# Shaping a minibinder against an SbtR-like regulator

The target is the transcriptional regulator SbtR-like C-terminal domain-containing protein from Virgisporangium aliadipatigenens.

Target sequence: MEADMTGQLEQLTSDVVALTKERDAGKALGDFFVKLVLHHPEEATFAASGEDSSLRQALAVLLQRAQRGGTMRKDIGVDDLLLLAVGAVAAVGHAGEDESARRRTVTVFRDGLKGRRLSRGR

Starting binder sequence: MEDYKEEFSKAVKELEKLVKKLGDKRAEKMLKLLKRLRDEGDEEAIILFRILMGELEKYIKRKMS

Folding the sequences together gives this model.
């Protein structure tokens, strides 16, 4: 368990570092969020535990770049992002094997990261 | 600032020897990204370099153990 988790966290961390080089950081972050929720739920939960981790630090950089690019809401930090990921994992879990419901659910969560008129109305 | 480039170049040189010995495609991709981050050298690239360097060292250690 620990060895398998460690290897997955390392791969995810290196993936996030590479994603900071993408032209569209917001799209990169959104796609990673979907992948994390659908395919790496245990790693999402671990990263959200609040402990300092390389994955958490790399995600903070990617989020900041997405926010500077104007496509991601500016009122959240990496803690909020990971809280949303854990919430999405739980919601997707309730959809069971219904793949369209799982995809639809995580997409709604991902879209919530972008911010809309509510972010302006504060 | 220039201090980090010298430090990072030494680290890359040492890791490159191990990555070539290992012959692993994942390690090679990580090394290539390390070189890009070193060359960029801005504040965020320095942070990312230190993170990725640690991950590559752990990966090599597991593969060579």
């Amino acid at each position: 368990m620990e060895a398998d988790m460690t290897g997955q966290l390392e791969q995810l961390t290196s993936d996030v570092v590479a994603l900071t080089k993408e032209r569209d950081a917001g799209k990169a972050l959104g796609d990673f969020f979907v992948k994390l929720v659908l395919h790496h739920p245990e790693e999402a939960t671990f990263a959200a535990s609040g402990e300092d981790s390389s994955l958490r630090q790399a995600l903070a950089v990617l989020l900041q770049r997405a926010q500077r690019g104007g496509t991601m809401r500016k009122d959240i930090g990496v803690d909020d992002l990971l809280l949303l990921a854990v919430g999405a994992v739980a919601a997707v879990g309730h959809a069971g094997e219904d793949e369209s419901a799982r995809r639809r659910t995580v997409t709604v969560f991902r879209d919530g990261l972008k911010g809309r008129r509510l972010s302006r109305g504060r | 600032m220039e201090d980090y480039k010298e430090e990072f170049s030494k680290a890359v040189k040492e890791l490159e020897k191990l990555v070539k010995k290992l012959g692993d495609k994942r390690a090679e991709k990580m090394l290539k990204l390390l070189k890009r981050l070193r060359d960029e050298g801005d504040e965020e690239a320095i942070i990312l370099f230190r993170i990725l360097m640690g991950e590559l060292e752990k990966y090599i250690k597991r593969k060579m153990s």

Every structure and outcome here is a computed prediction, with no affinity measurement behind it.

## Around target S14, R65 and R68

What does M30R, in the binder's second helix, do to the starting design?

It is expected to enhance affinity greatly, and this design becomes the incumbent. The arginine rests against target S14 as the methionine did, while binder R26 gains a hydrogen bond to target Q11. A polar side chain may suit these polar surroundings, but such modest contact changes do not explain the size of the gain.

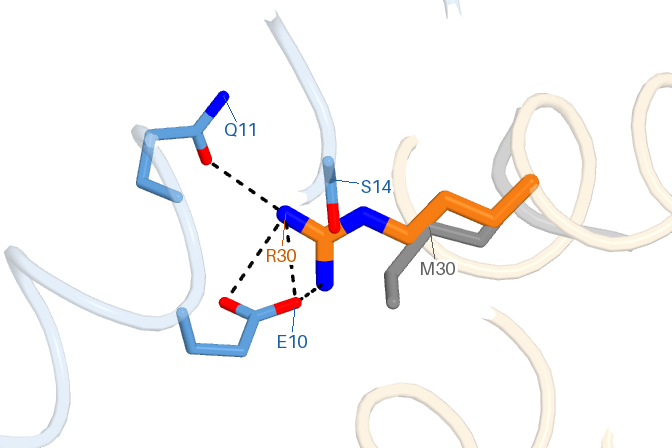
M30R beside target E10, Q11 and S14, with the old side chain gray, the new one orange and target residues blue. Throughout, dashed lines are the polar contacts of just the one model drawn; the description keeps to bonds found in a majority of the models.

How does the incumbent respond to E44Q in its third helix?

The result is expected to be a weaker binder, so E44 stays. Both side chains touch target V61, but glutamine trades the salt bridges to target R65 and R68 for hydrogen bonds to those arginines and Q64. A neutral amide is probably a poorer partner for this positive patch than a carboxylate.

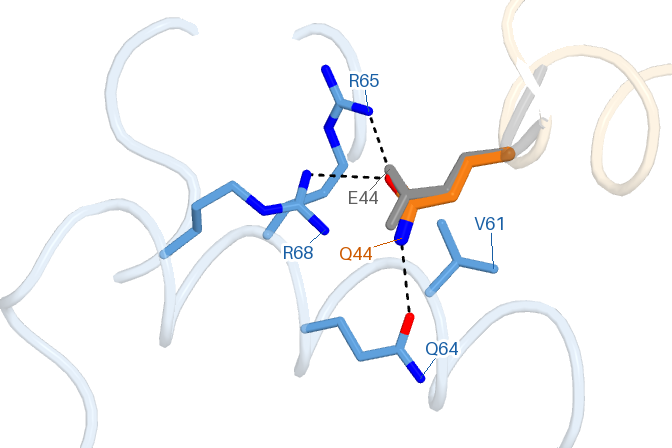
E44Q with target V61, Q64, R65 and R68.

Suppose D3E in the first helix accompanies L52M in the third. What follows?

This step is expected to reduce affinity sharply, and neither swap is kept. Binder position 3 has no lasting contact with the target in either form, and methionine at 52 meets target S14 and V17 just as leucine does. The contacts leave the loss unexplained.

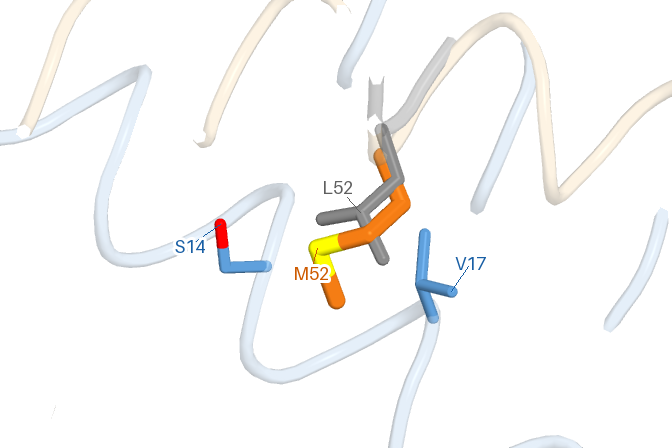
L52M next to target S14 and V17.

What if R30M restores the original methionine while E44Q is also made?

A much weaker binder is expected, and the incumbent stands. Binder M30 only grazes target S14, and Q44 keeps target V61 but has a hydrogen bond to Q64 in place of the arginine salt bridges. Binder R26 gains hydrogen bonds to target S14 and the Q11 backbone, plus a salt bridge to D15, apparently without making up the difference.

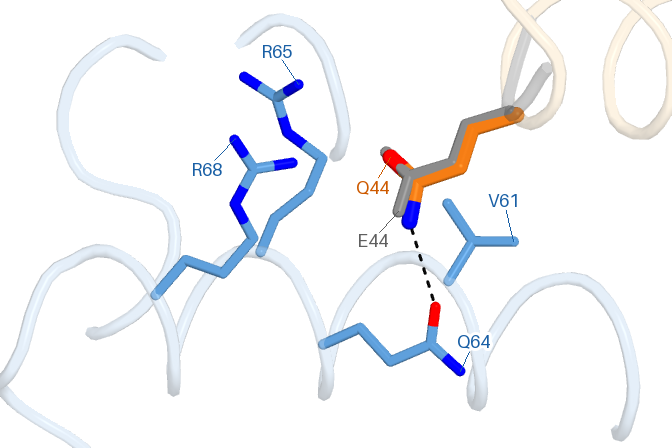
The E44Q swap of this pair, among target V61, Q64, R65 and R68.

## Along the target helix from E10 to K21

Where do R26E in the second helix and E55L in the third take the design?

Together they are expected to enhance affinity, and both join the incumbent. Binder E26 still hydrogen-bonds to target Q11. Leucine at 55 gives up a hydrogen bond to target S54, keeps E10 and T13, and adds S14, while binder L48 picks up target A58. Removing a negative charge beside target E10 plausibly helps, though this step cannot separate the two swaps.

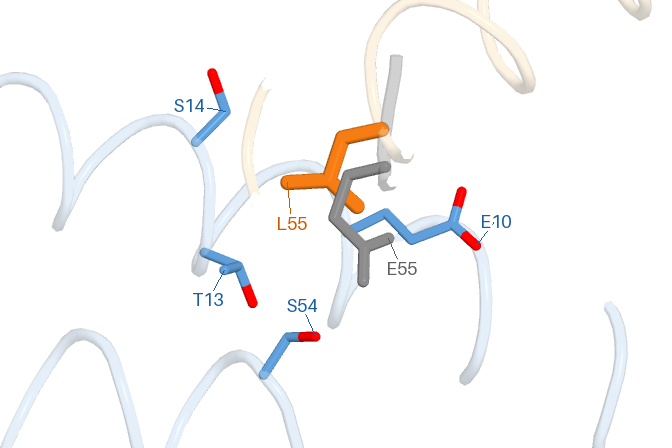
E55L with target E10, T13, S14 and S54.

How does the second helix fare with L33V?

The variant is expected to be a far weaker binder, so leucine remains. Binder L33 spans target V17, A18 and K21, whereas valine reaches only A18, and binder R30 loses the hydrogen bond it makes to target S14 in the incumbent. Valine is shorter and branches next to the backbone, which probably leaves this surface poorly covered.

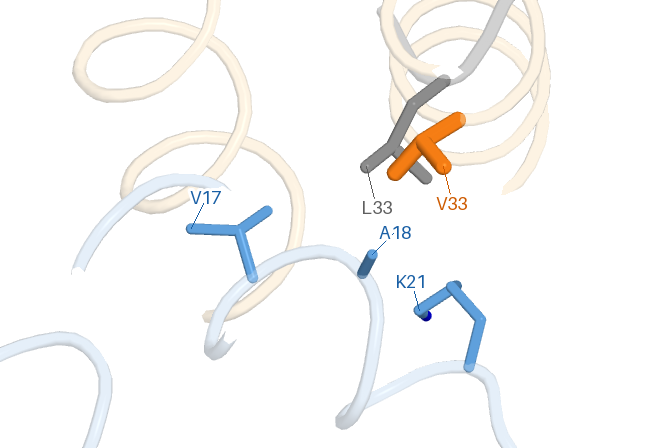
L33V facing target V17, A18 and K21.

What does L52M do on its own?

Predicted affinity is essentially unchanged, and the incumbent keeps L52. Either side chain lies against target S14 and V17, although binder E26 loses its hydrogen bond to target Q11. Methionine seems tolerable here. That does not pin the earlier loss on D3E, because the surrounding design has since changed.

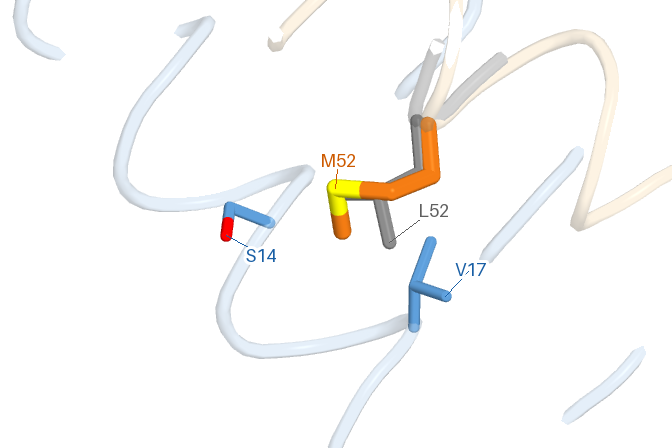
L52M against target S14 and V17.

Consider L37Y in the second helix with D42N in the following loop. What is their effect?

They are expected to reduce affinity substantially and are dropped. Binder L37 only skims target V17 and K21, while tyrosine packs against V17 and hydrogen-bonds to its backbone and to T20. However, binder position 42 loses its faint contact with target R65, and binder E40 and L52 stop packing against target K21 and S14, respectively. Binder R36 also ends up near the like charge of target K21. These disturbances may outweigh the new hydrogen bonds.

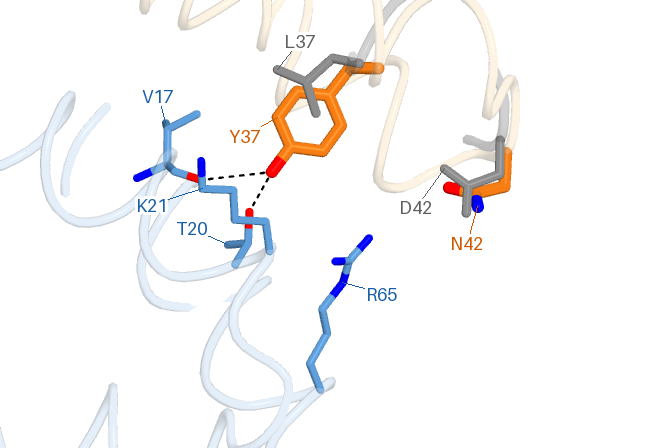
L37Y and D42N with target V17, T20, K21 and R65.

## The binder's loop and its flanking helices

Does G41A, in the loop between the second and third helices, alter the picture?

Affinity is expected to stay about level, and glycine is retained. Neither residue makes a sustained contact with the target, and the loop appears to accommodate the extra methyl group.

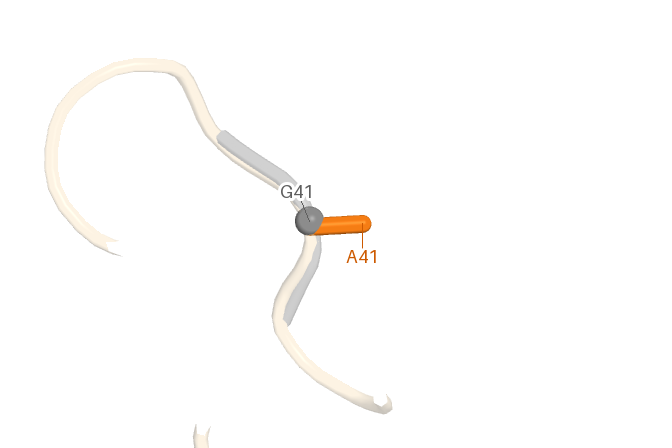
G41A, with no target residue near enough to be drawn.

What happens with L33I, which changes the side chain's shape while keeping its size?

This swap is expected to reduce affinity, so L33 stays. Like valine, isoleucine touches target A18 but misses V17 and K21. Binder E26 also loses its hydrogen bond to target Q11, and binder E40 its packing against target K21. Hydrophobic bulk alone seems insufficient, and where the side chain branches probably matters.

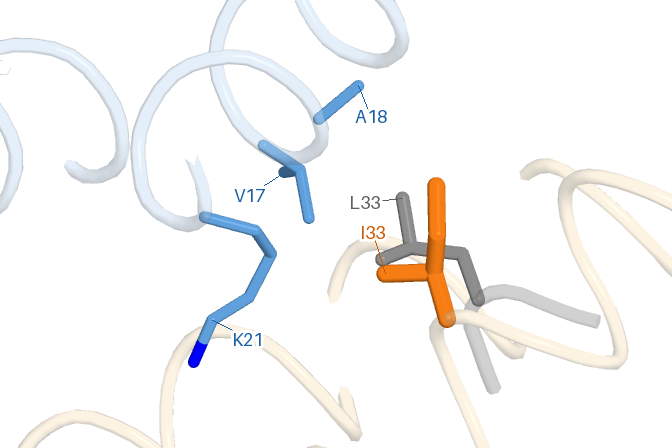
L33I opposite target V17, A18 and K21.

How do L55F and R62E, both in the third helix, work out together?

The pair is expected to give a much weaker binder and is set aside. Phenylalanine keeps target E10 and T13 but exchanges S14 for S54. Reversing the charge at binder position 62 removes its salt bridge to target E10, and the hydrogen bonds from binder E26 and R30 also disappear. Binder E40 gains a salt bridge to target R65, and binder K58 packs against target E10. The lost charge pair, the bulky ring or both could be responsible.

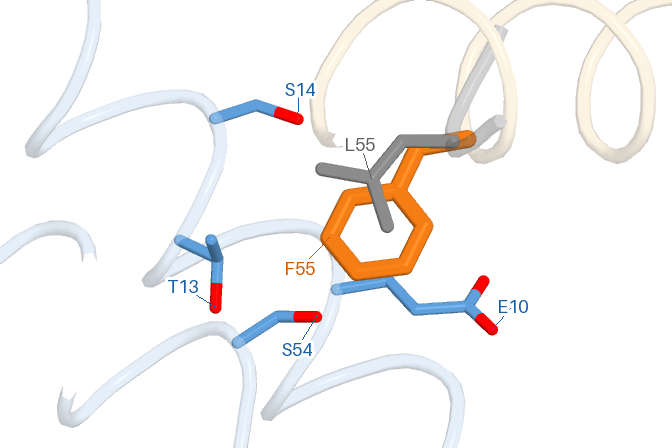
L55F among target E10, T13, S14 and S54.

## Around target V17 and K21

What comes of pairing R36E with L37F in the second helix?

A stronger binder is expected, and this becomes the incumbent. Binder R36 merely lies against target K21, whereas glutamate forms a salt bridge with it. Phenylalanine at 37 turns glancing contacts with target V17 and K21 into firm packing. Meanwhile binder L33 releases target V17, binder E40 stops packing against target K21, and binder E26 loses its hydrogen bond. Complementary charge and fuller coverage may both contribute, but neither is tested alone.

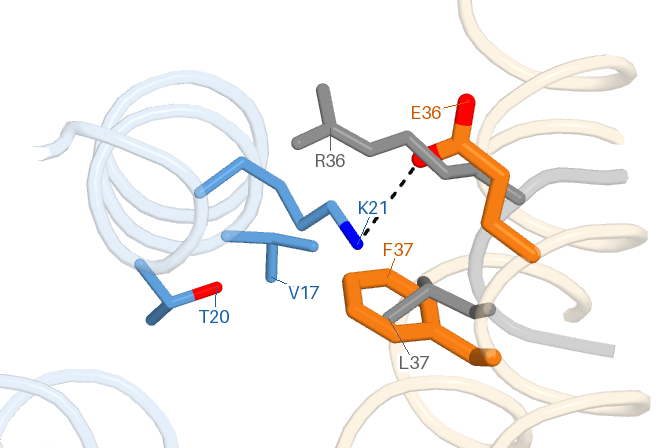
L37F and R36E beside target V17, T20 and K21.

What is the effect of R30S with E40M, along that same helix?

They are expected to reduce affinity, leaving the incumbent in place. Binder R30 hydrogen-bonds to target S14, while the short serine holds no regular contact. Binder E40 forms a salt bridge with target K21, which methionine only brushes. Each swap removes a polar link, so either could account for the loss.

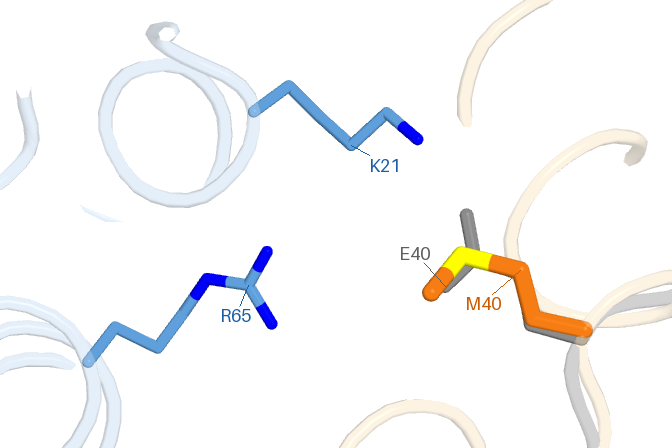
E40M with target K21 and R65.

How does an aromatic ring, introduced by L33F, suit this surface?

The design is expected to be a far weaker binder, and leucine is kept. Binder L33 now touches target A18 and K21, while phenylalanine touches V17 and A18. The hydrogen bond from binder R30 to target S14 and the salt bridge from binder E36 to target K21 both vanish. The ring may unsettle its neighbors, and like valine and isoleucine it fails to pack against target K21.

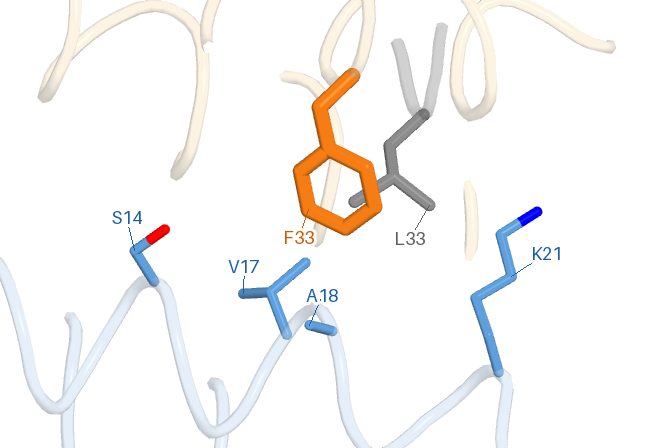
L33F with target S14, V17, A18 and K21.

## From target S54 and Q57 across to S14

What results when E36Q in the second helix joins I51R in the third?

This step is expected to reduce affinity greatly and is not carried forward. In the incumbent, binder E36 pairs with target K21, and binder I51 sits against target S54 and Q57. The variant cannot be placed reliably on the target, so its contacts are unknown. Neutralizing a salt bridge and putting a long, charged side chain at a packing site are both possible causes.

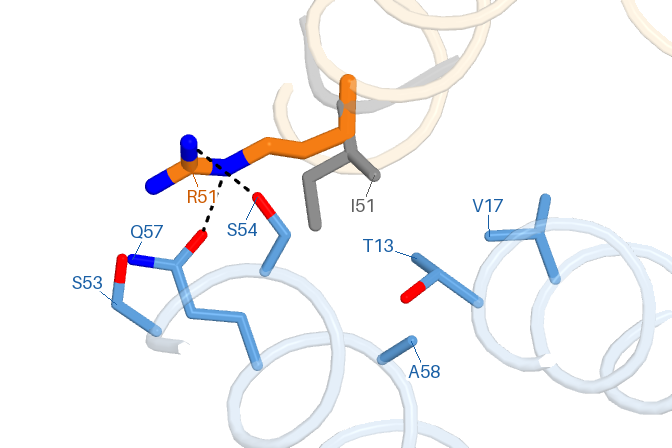
I51R with target T13, V17, S53, S54, Q57 and A58.

What do M1S, at the binder's N-terminus, and R30M do to this incumbent?

Little change in affinity is expected, and neither swap is adopted. Binder position 1 has no persistent target contact either way. Methionine at 30 loses the hydrogen bond to target S14, and binder L48 slips off target V17. The contrast with the first step suggests that arginine's value at 30 depends on the rest of the binder, though the contacts do not show why.

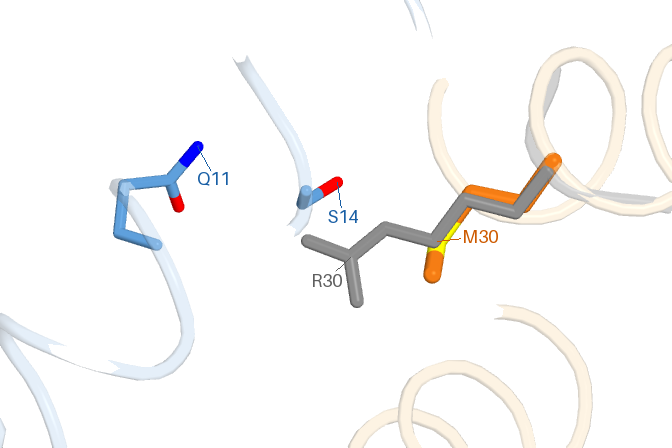
R30M near target Q11 and S14.

## The whole interface

The best design overall carries R26E, M30R, R36E, L37F and E55L. It is expected to be a much stronger binder than the starting design, and its interface is predicted with confidence.

Final binder sequence: MEDYKEEFSKAVKELEKLVKKLGDKEAEKRLKLLKEFRDEGDEEAIILFRILMGLLEKYIKRKMS

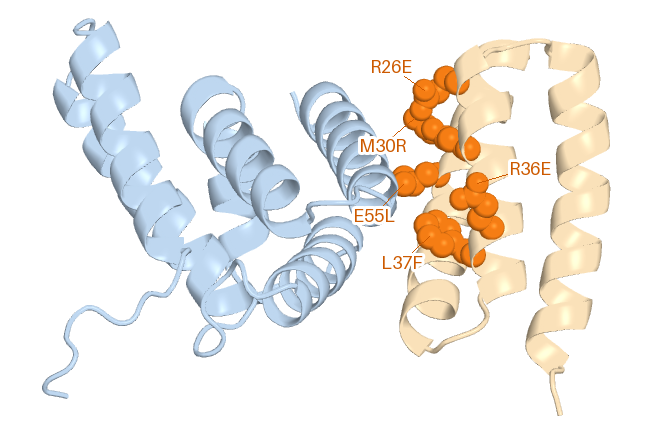
The final complex, with the target pale blue, the binder pale orange and side chains that differ from the start as orange spheres.

The predictions favor a hydrophobic center on the binder's second and third helices. Binder L33, F37, L48 and L52 together cover target V17, A18, T20, K21 and V61, while binder I51 meets target S54 and Q57, and binder L55 lies over target E10, T13 and S14. Leucine at 33 is the clearest shape preference, since valine, isoleucine and phenylalanine each lower predicted affinity.

Around that center they favor complementary charges: binder E36 and E40 at target K21, binder E44 at target R65 and R68, and binder K58 and R62 at target E10. Of these, only E44 is tested by a lone swap. Binder R30 supplies a hydrogen bond to target S14, with a benefit that appears to depend on context.

The predictions argue against reshaping binder L33 or neutralizing E44. More tentatively, because the evidence comes from paired swaps, they also disfavor removing the salt bridges at binder positions 36, 40 and 62, or placing tyrosine at 37, arginine at 51 or phenylalanine at 55.